Biochemist: The target is a TonB C-terminal domain-containing protein from an unclassified Sphingopyxis.

Target sequence: MKSGAILMAGMLALMATPGAAQSLAQAPVPKGIPNTWIDIMGAPQEMQDRLIGQRRDIRFTLAVGATGRPTGCTHNGSDALGRDVGALTCEQAMRRARFTPAADAAGNPVAGQWSGRAVWCYGDSCLHR

Starting minibinder: QKYPFVYIYFESKEDKKKVLKILKKEFPEFKEFFEEILEKDEEKNEIFAYYLNQFLYYIRRRR

Here is the predicted structure of the unmutated complex.
């Protein structure tokens, strides 16, 4: 008759840190220097003239695909000038921005978001709020 | 000088450090400018962004 022995099962202490998987999702990281995405010379002269005596601080958010390319852009421009320079901000960023894409905990590229601020200004208003 | 500008405003010191690393790699001849003007420990990211914009404007006009 075979004797049954109760083997102590090796206890693997699986120390799963609860925040590791979520905190390891990497946000999209801009390639290069984001200031190069947006150029005042991309604005029509009429738009540049409208900035005289004006300042608009445009917050914008890029949806960034798993390829590292922007797939969408929103902005907070709300008056006529703000909407126009906000649209220019998004138009140029959509064309020029490139990212290392966001990554999930396994390192796979996934969609993500990146937010920035573009300040449209004229002369002295560029340093004064 | 009375010209329109647009520049990106940085939210974090880490983003500033990444940009400075790129600039030093791409434009080593301007290292002293980056160290004296852009690397100062100023909490106002607007000044950093303004001088960075001035530098980028200068580079685009250089031949």
């Amino acid at each position: 008759m075979k004797s049954g022995a109760i083997l102590m099962a090796g206890m693997l202490a699986l120390m799963a840190t609860p925040g590791a998987a979520q905190s390891l999702a990497q946000a999209p990281v801009p390639k290069g220097i984001p200031n190069t995405w947006i150029d005042i010379m991309g604005a029509p002269q009429e738009m540049q003239d409208r900035l005289i005596g004006q300042r608009r601080d445009i917050r914008f958010t890029l949806a960034v695909g798993a390829t590292g390319r922007p797939t969408g852009c929103t902005h907070n421009g709300s008056d006529a000038l703000g909407r126009d320079v906000g649209a220019l901000t998004c138009e140029q960023a959509m064309r020029r921005a490139r990212f290392t894409p966001a990554a999930d905990a396994a390192g796979n590229p996934v969609a993500g978001q990146w937010s920035g601020r573009a300040v449209w200004c004229y002369g002295d208003s560029c340093l004064h709020r | 000088q009375k010209y329109p500008f647009v520049y990106i405003y940085f939210e974090s010191k880490e983003d500033k450090k990444k940009v400075l690393k790129i600039l030093k790699k791409e434009f080593p001849e301007f290292k002293e400018f980056f160290e004296e003007i852009l690397e100062k420990d100023e909490e106002k990211n607007e000044i950093f962004a303004y001088y960075l914009n001035q530098f980028l404007y200068y580079i685009r006009r250089r031949r």

Structural biologist: All structures and binding changes here are computed predictions, not laboratory measurements.

Biochemist: Could E46D/Y50R cost the binder some of its predicted grip?

Structural biologist: Yes, the modelled grip loosens. In the binder's third helix, Glu46 forms a salt bridge with target Arg55, and Tyr50 rests against target Cys126 and Leu127. Aspartate has less reach and arginine puts charge beside nonpolar groups, but the mutant has no reliable pose to show which matters.

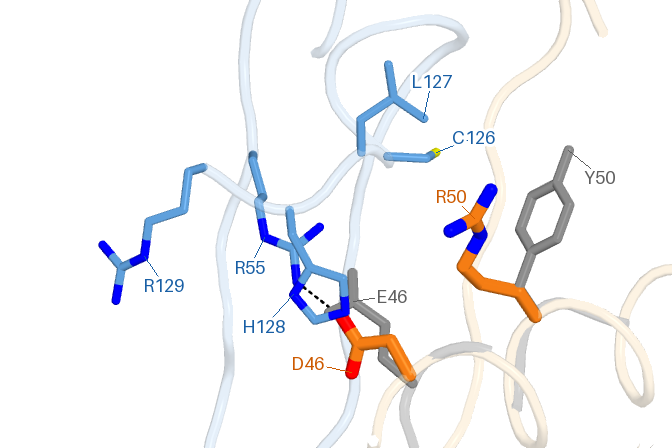
E46D/Y50R near target Arg55, Cys126 and Leu127, with old side chains gray, new ones orange and target residues blue. In every panel, a dashed line is a polar contact in that particular model; a bond that most other predictions lack is treated as absent in the text.

Biochemist: Is I8K/Y50R expected to bind worse than the starting design?

Structural biologist: Yes, it is predicted to be far worse, with an uncertain pose. Ile8, on the binder's first strand, nestles among target Pro34, Asn35, Ile38, Phe60 and Ala118. Burying lysine in that largely hydrophobic pocket is probably costly, though Y50R may contribute.

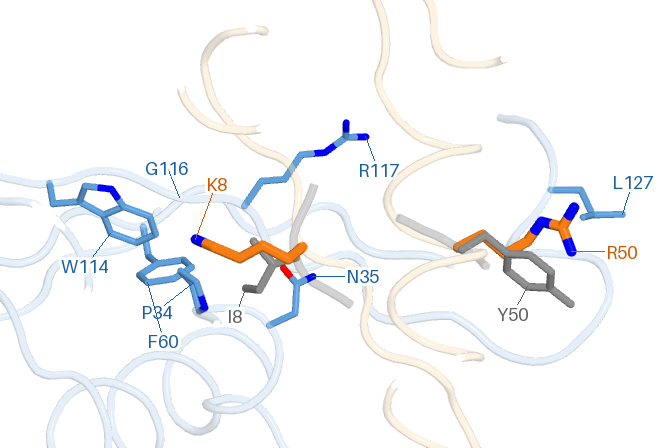
I8K/Y50R with target Pro34, Asn35, Phe60 and Leu127.

Biochemist: Will the target be bound less tightly in the model after E46S?

Structural biologist: No, predicted binding is about equally tight. Serine gives up the bridge to target Arg55 and touches target His128 instead, so that bridge looks dispensable. The starting sequence remains the working design.

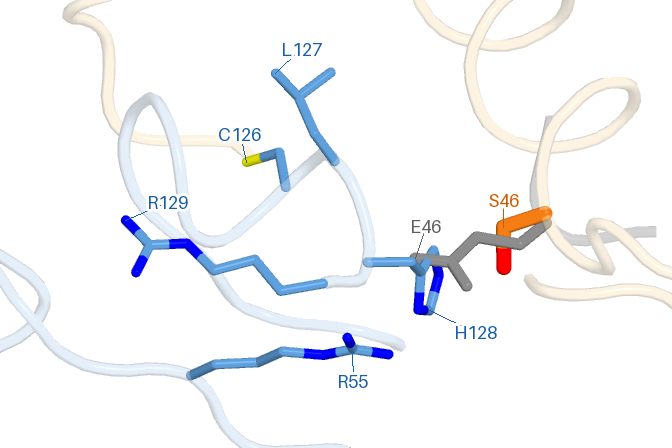
E46S near target Arg55 and His128.

Biochemist: If we swap in Y9H/I22F, does the predicted hold change?

Structural biologist: Not really; it computes much as before, and neither is kept. His9 preserves the strand's backbone pairing with target Arg117 and adds a hydrogen bond to it. Phe22, in the first helix, covers target Gly32 and Ile33 as isoleucine does, while binder Leu23 loses touch with Ile33.

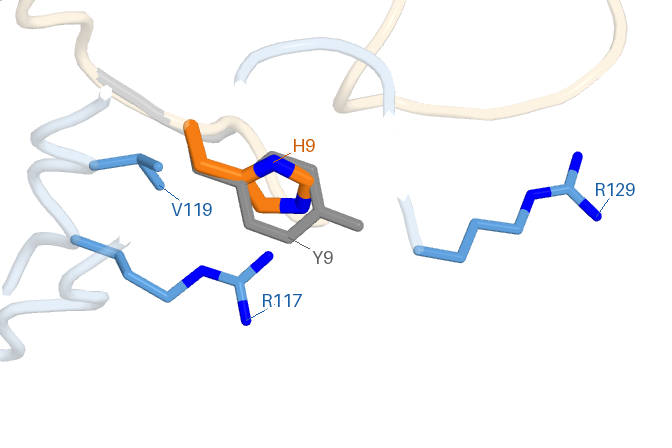
Y9H beside target Arg117 and Val119.

Biochemist: Does P4Y/V6W compromise predicted recognition of the target?

Structural biologist: Yes, modelled recognition suffers. On the binder's strand, Pro4 fits against target Ile40, Gln48 and Tyr122, and Val6 against Ile38, Asp39, Ile40 and Trp120. Large aromatics may overcrowd these sites, although the mutant cannot be placed dependably.

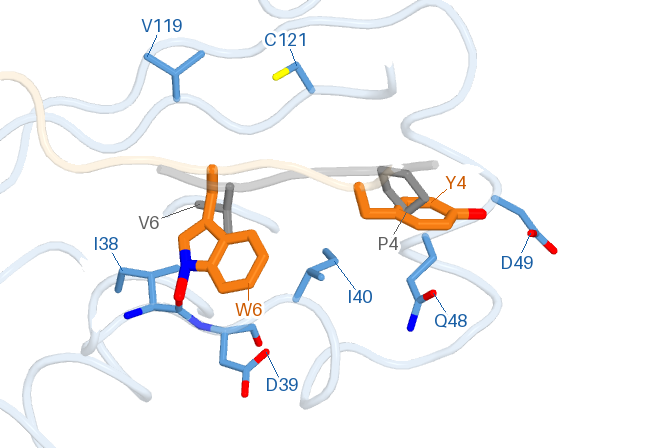
V6W and P4Y near target Ile38, Ile40 and Gln48.

Biochemist: Does V6F/L56M weaken or strengthen the predicted grip?

Structural biologist: It weakens it in the model, leaving the pose unresolved. Another aromatic at binder position 6 suggests limited room there. However, methionine also replaces Leu56, the third helix's contact with target Asn35 and Thr36.

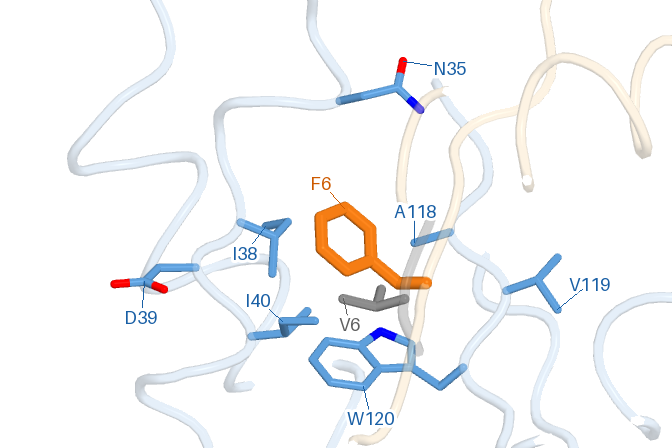
V6F beside target Ile38, Ile40 and Trp120.

Biochemist: Could K2R/L52R cost some of the computed hold?

Structural biologist: Yes, the computed hold loosens greatly, and no trustworthy pose emerges. Lys2, in the binder's opening loop, touches target Tyr122, while Leu52 in the third helix leans on target Asn35. Replacing leucine with a long, charged side chain is the harsher change, but the effects aren't separated.

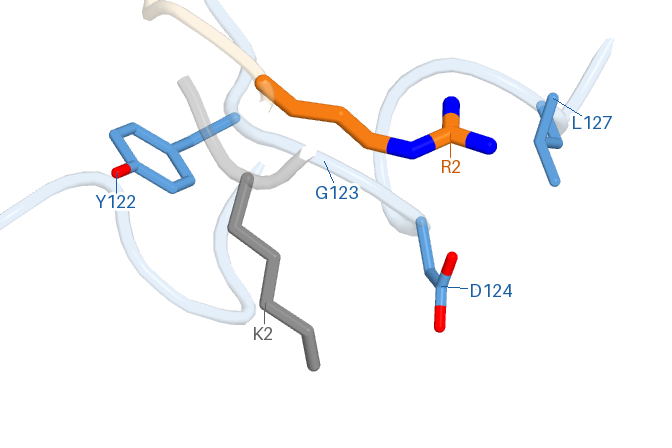
K2R near target Tyr122 and Gly123.

Biochemist: Is Y9F/L23F/E46L/L52A predicted to bind worse than the working design?

Structural biologist: Yes, it is predicted to be worse. The original residues meet target Arg117, Ile33, Arg55 and Asn35, respectively. Leucine cannot form the salt bridge and alanine offers Asn35 less surface, but without a credible pose I can't single out a cause.

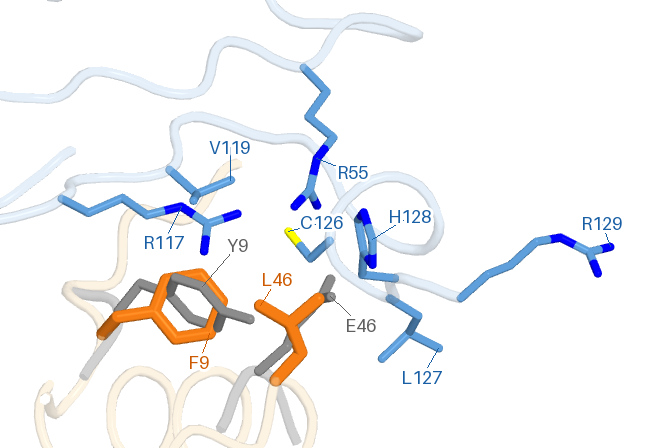
E46L and Y9F near target Arg55 and Arg117.

Biochemist: Is the target expected to be bound less tightly after Y3G/Y57L?

Structural biologist: No, the prediction is tighter binding, and this becomes the working design. Binder Tyr3's backbone hydrogen bond to target Gly123 passes to Lys2, while Gly3 only brushes target Tyr122. Position 57, in the third helix, has no lasting target contact either way. Glycine may let the loop settle, but the contacts don't explain the gain.

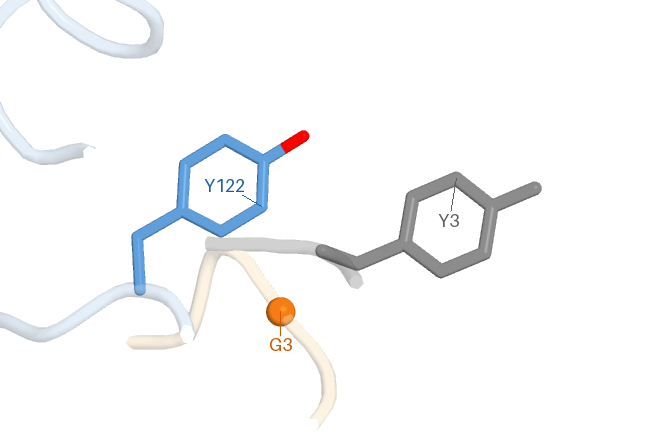
Y3G beside target Tyr122.

Biochemist: With K2N swapped in, does the modelled binder hold on any differently?

Structural biologist: Not really; the predicted hold is similar, so Lys2 stays. Asparagine keeps the backbone hydrogen bond to target Gly123, which needs no particular side chain.

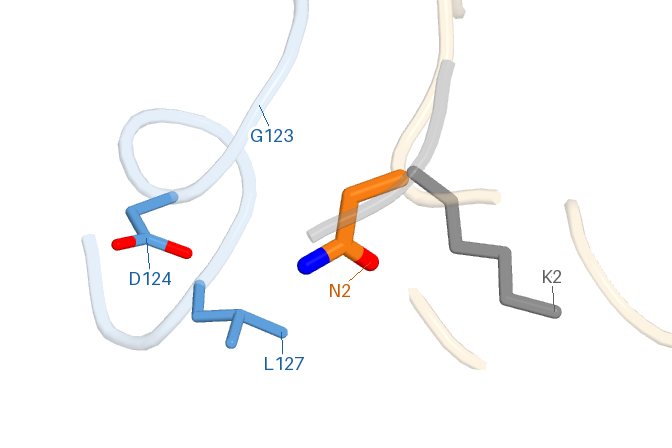
K2N near target Gly123 and Asp124.

Biochemist: Does Y9V compromise recognition in the model?

Structural biologist: No, predicted recognition improves, and Val9 joins the working design. Like tyrosine, it pairs with target Arg117's backbone and lies against that residue. Binder Glu46 gains a salt bridge to Arg117, and binder Ile8 regains a backbone hydrogen bond to target Asn35 while leaving Phe60 and Ala118. Valine suits strands, and removing the ring may make Arg117 more accessible.

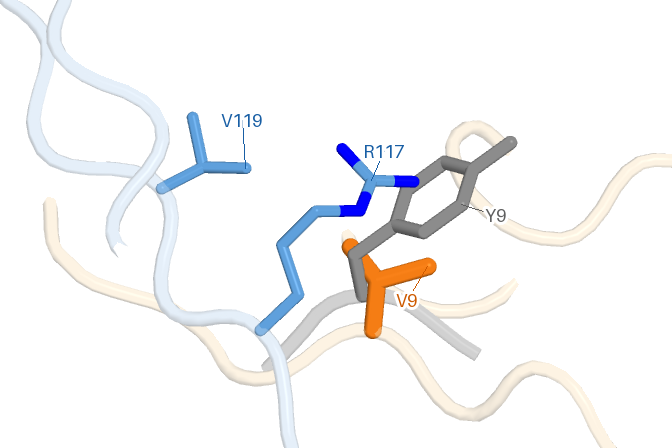
Y9V beside target Arg117 and Val119.

Biochemist: Does F5Q/V9I/L52D/L56F weaken or strengthen the computed grip?

Structural biologist: It weakens the computed grip sharply, and the pose is doubtful. Binder Phe5 pairs with target Cys121 and covers both it and Cys126, a nonpolar patch that should suit glutamine poorly. Both binder leucines touching target Asn35 also change, as does Val9, so the cause stays open.

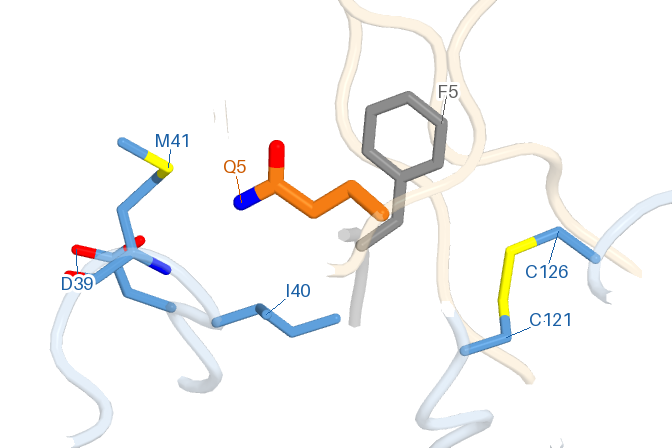
F5Q near target Cys121 and Cys126.

Biochemist: Could K2R/G3V/E11L/K18V cost the binder predicted grip?

Structural biologist: Yes, the modelled grip loosens greatly. Leu11, in the loop after the binder's strand, touches target Arg59, Ser115 and Gly116 but cannot keep glutamate's salt bridge to Arg117. Arg2's backbone bond shifts from target Gly123 to Tyr122, Val3 makes only glancing contact, and Val18 meets target Val29. The lost charge pair is a plausible cause, though not isolated.

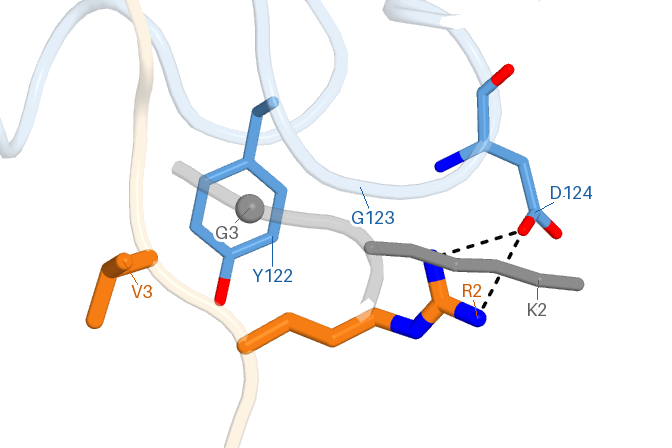
K2R/G3V near target Tyr122 and Gly123, with the old binder laid onto the new pose.

Biochemist: Is F5Y/Y7T/I8F/E46S expected to be worse than the working design?

Structural biologist: Yes, far worse by prediction, with no settled pose. Binder Tyr7 lies against target Val119 and hydrogen-bonds to Cys126's backbone, probably beyond threonine's reach. Phe8 may crowd its pocket, Tyr5 brings a hydroxyl near the target's cysteines, and Ser46 forfeits the bridges to Arg55 and Arg117. Any could contribute.

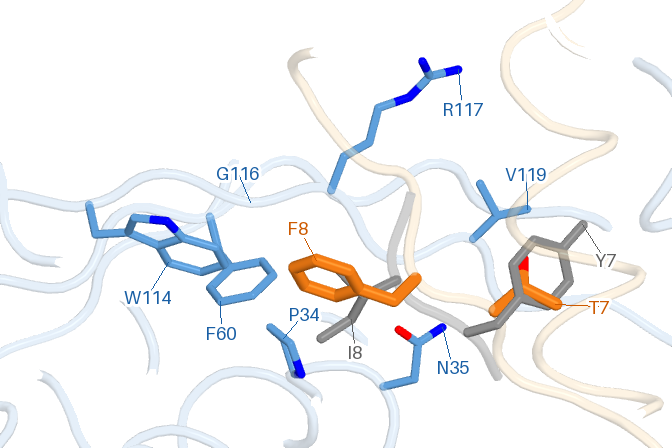
I8F and Y7T near target Pro34, Phe60 and Val119.

Biochemist: Will the modelled target be bound less tightly after L23D?

Structural biologist: Yes, much less tightly in the prediction. Leu23, in the binder's first helix, contacts target Ile33. Aspartate may put charge against that hydrophobic side chain or unsettle the helix; the pose is too uncertain to tell.

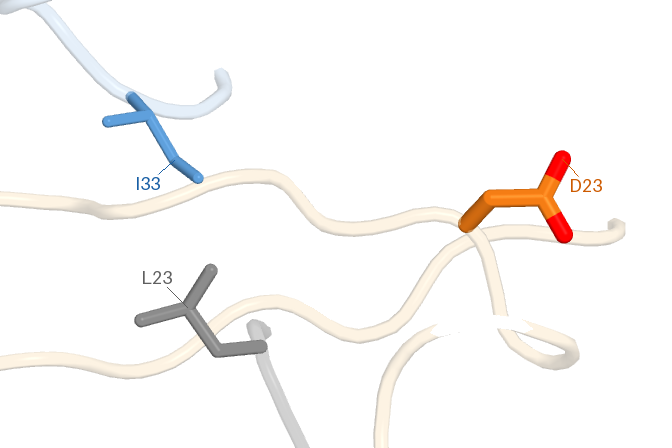
L23D beside target Ile33, with the mutant laid onto the earlier design's pose.

Biochemist: If we swap in E11Y/D15S/I22V/L56M, does the predicted hold differ?

Structural biologist: Yes, the model loses much of its hold. Tyr11 lies along target Ser115, Gly116 and Arg117 without the salt bridge, again hinting that an acid matters here. But Val22 also loses target Gly32, Met56 leaves Asn35 and just skims Thr36, and Ser15 only grazes Pro30.

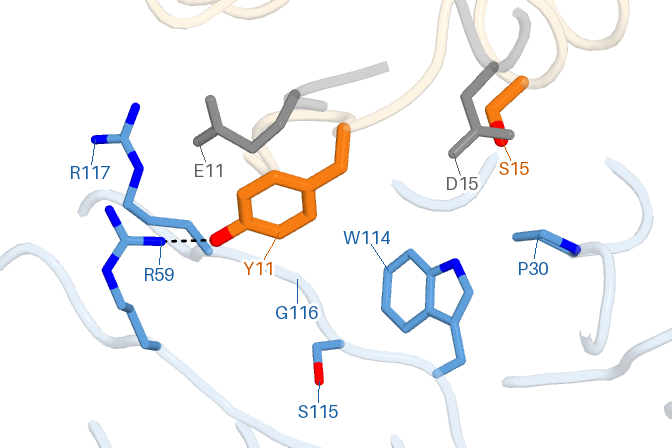
E11Y and D15S near target Pro30, Ser115 and Arg117.

Biochemist: Does I8L/F10V/I22E/L23S compromise computed recognition?

Structural biologist: No, predicted recognition improves greatly, and all four are kept. Leu8 retains target Pro34 and Asn35 and trades Ile38 for Phe60. Val10 moves from Pro34 and Asn35 to target Trp114, to which binder Asp15 now hydrogen-bonds. Glu22 keeps target Gly32, but it and Ser23 largely release Ile33. So leucine at 23 isn't essential here, and aspartate's charge may explain its earlier penalty. A better fit around Phe60 and Trp114 could underlie the gain, though no substitution earns credit alone.

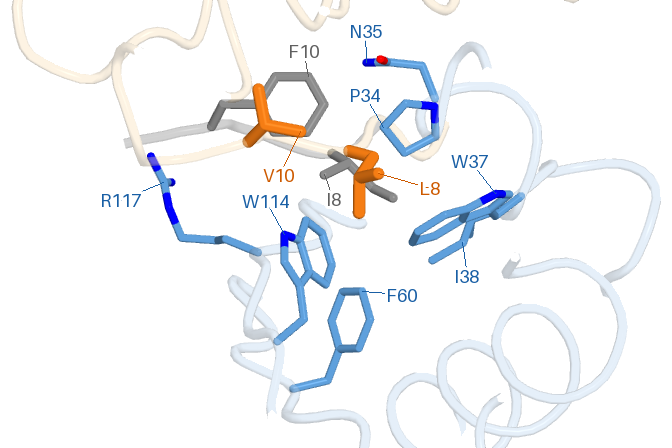
I8L and F10V among target Pro34, Asn35, Phe60 and Trp114.

Biochemist: Which design comes out best overall?

Structural biologist: That last mutant, carrying Y3G/I8L/Y9V/F10V/I22E/L23S/Y57L. It has a confidently modelled interface and is predicted to bind far better than the start.

Final sequence: QKGPFVYLVVESKEDKKKVLKESKKEFPEFKEFFEEILEKDEEKNEIFAYYLNQFLLYIRRRR

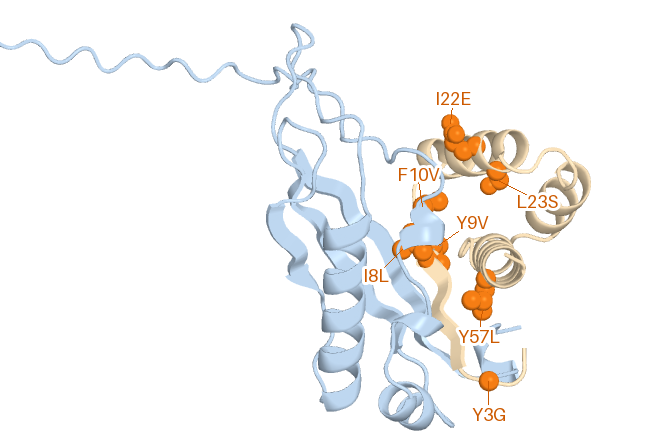
The final complex, with the target pale blue, the binder pale orange and side chains differing from the start as orange spheres.

Biochemist: What does this target want from a binder?

Structural biologist: The predictions favor a strand whose residues 5, 7 and 9 pair with the backbone of target Cys121, Val119 and Arg117. The best design has compact Pro4 and Val6 against target Ile40, aromatic Phe5 and Tyr7 by Cys126, aliphatic Leu8 by Phe60, and small valines at 9 and 10.

Around that strand, they favor an acid at binder position 11 for target Arg59 and Arg117, Asp15 for Trp114, Tyr50 over Leu127, and leucines at 52 and 56 against Asn35. Binder Arg60 pairs with target Asp39 but is never varied.

They disfavor aspartate at 23 and, on evidence from combined substitutions only, bulky aromatics at 4 and 6, charge at 8, 50 or 52, and losing the acid at 11.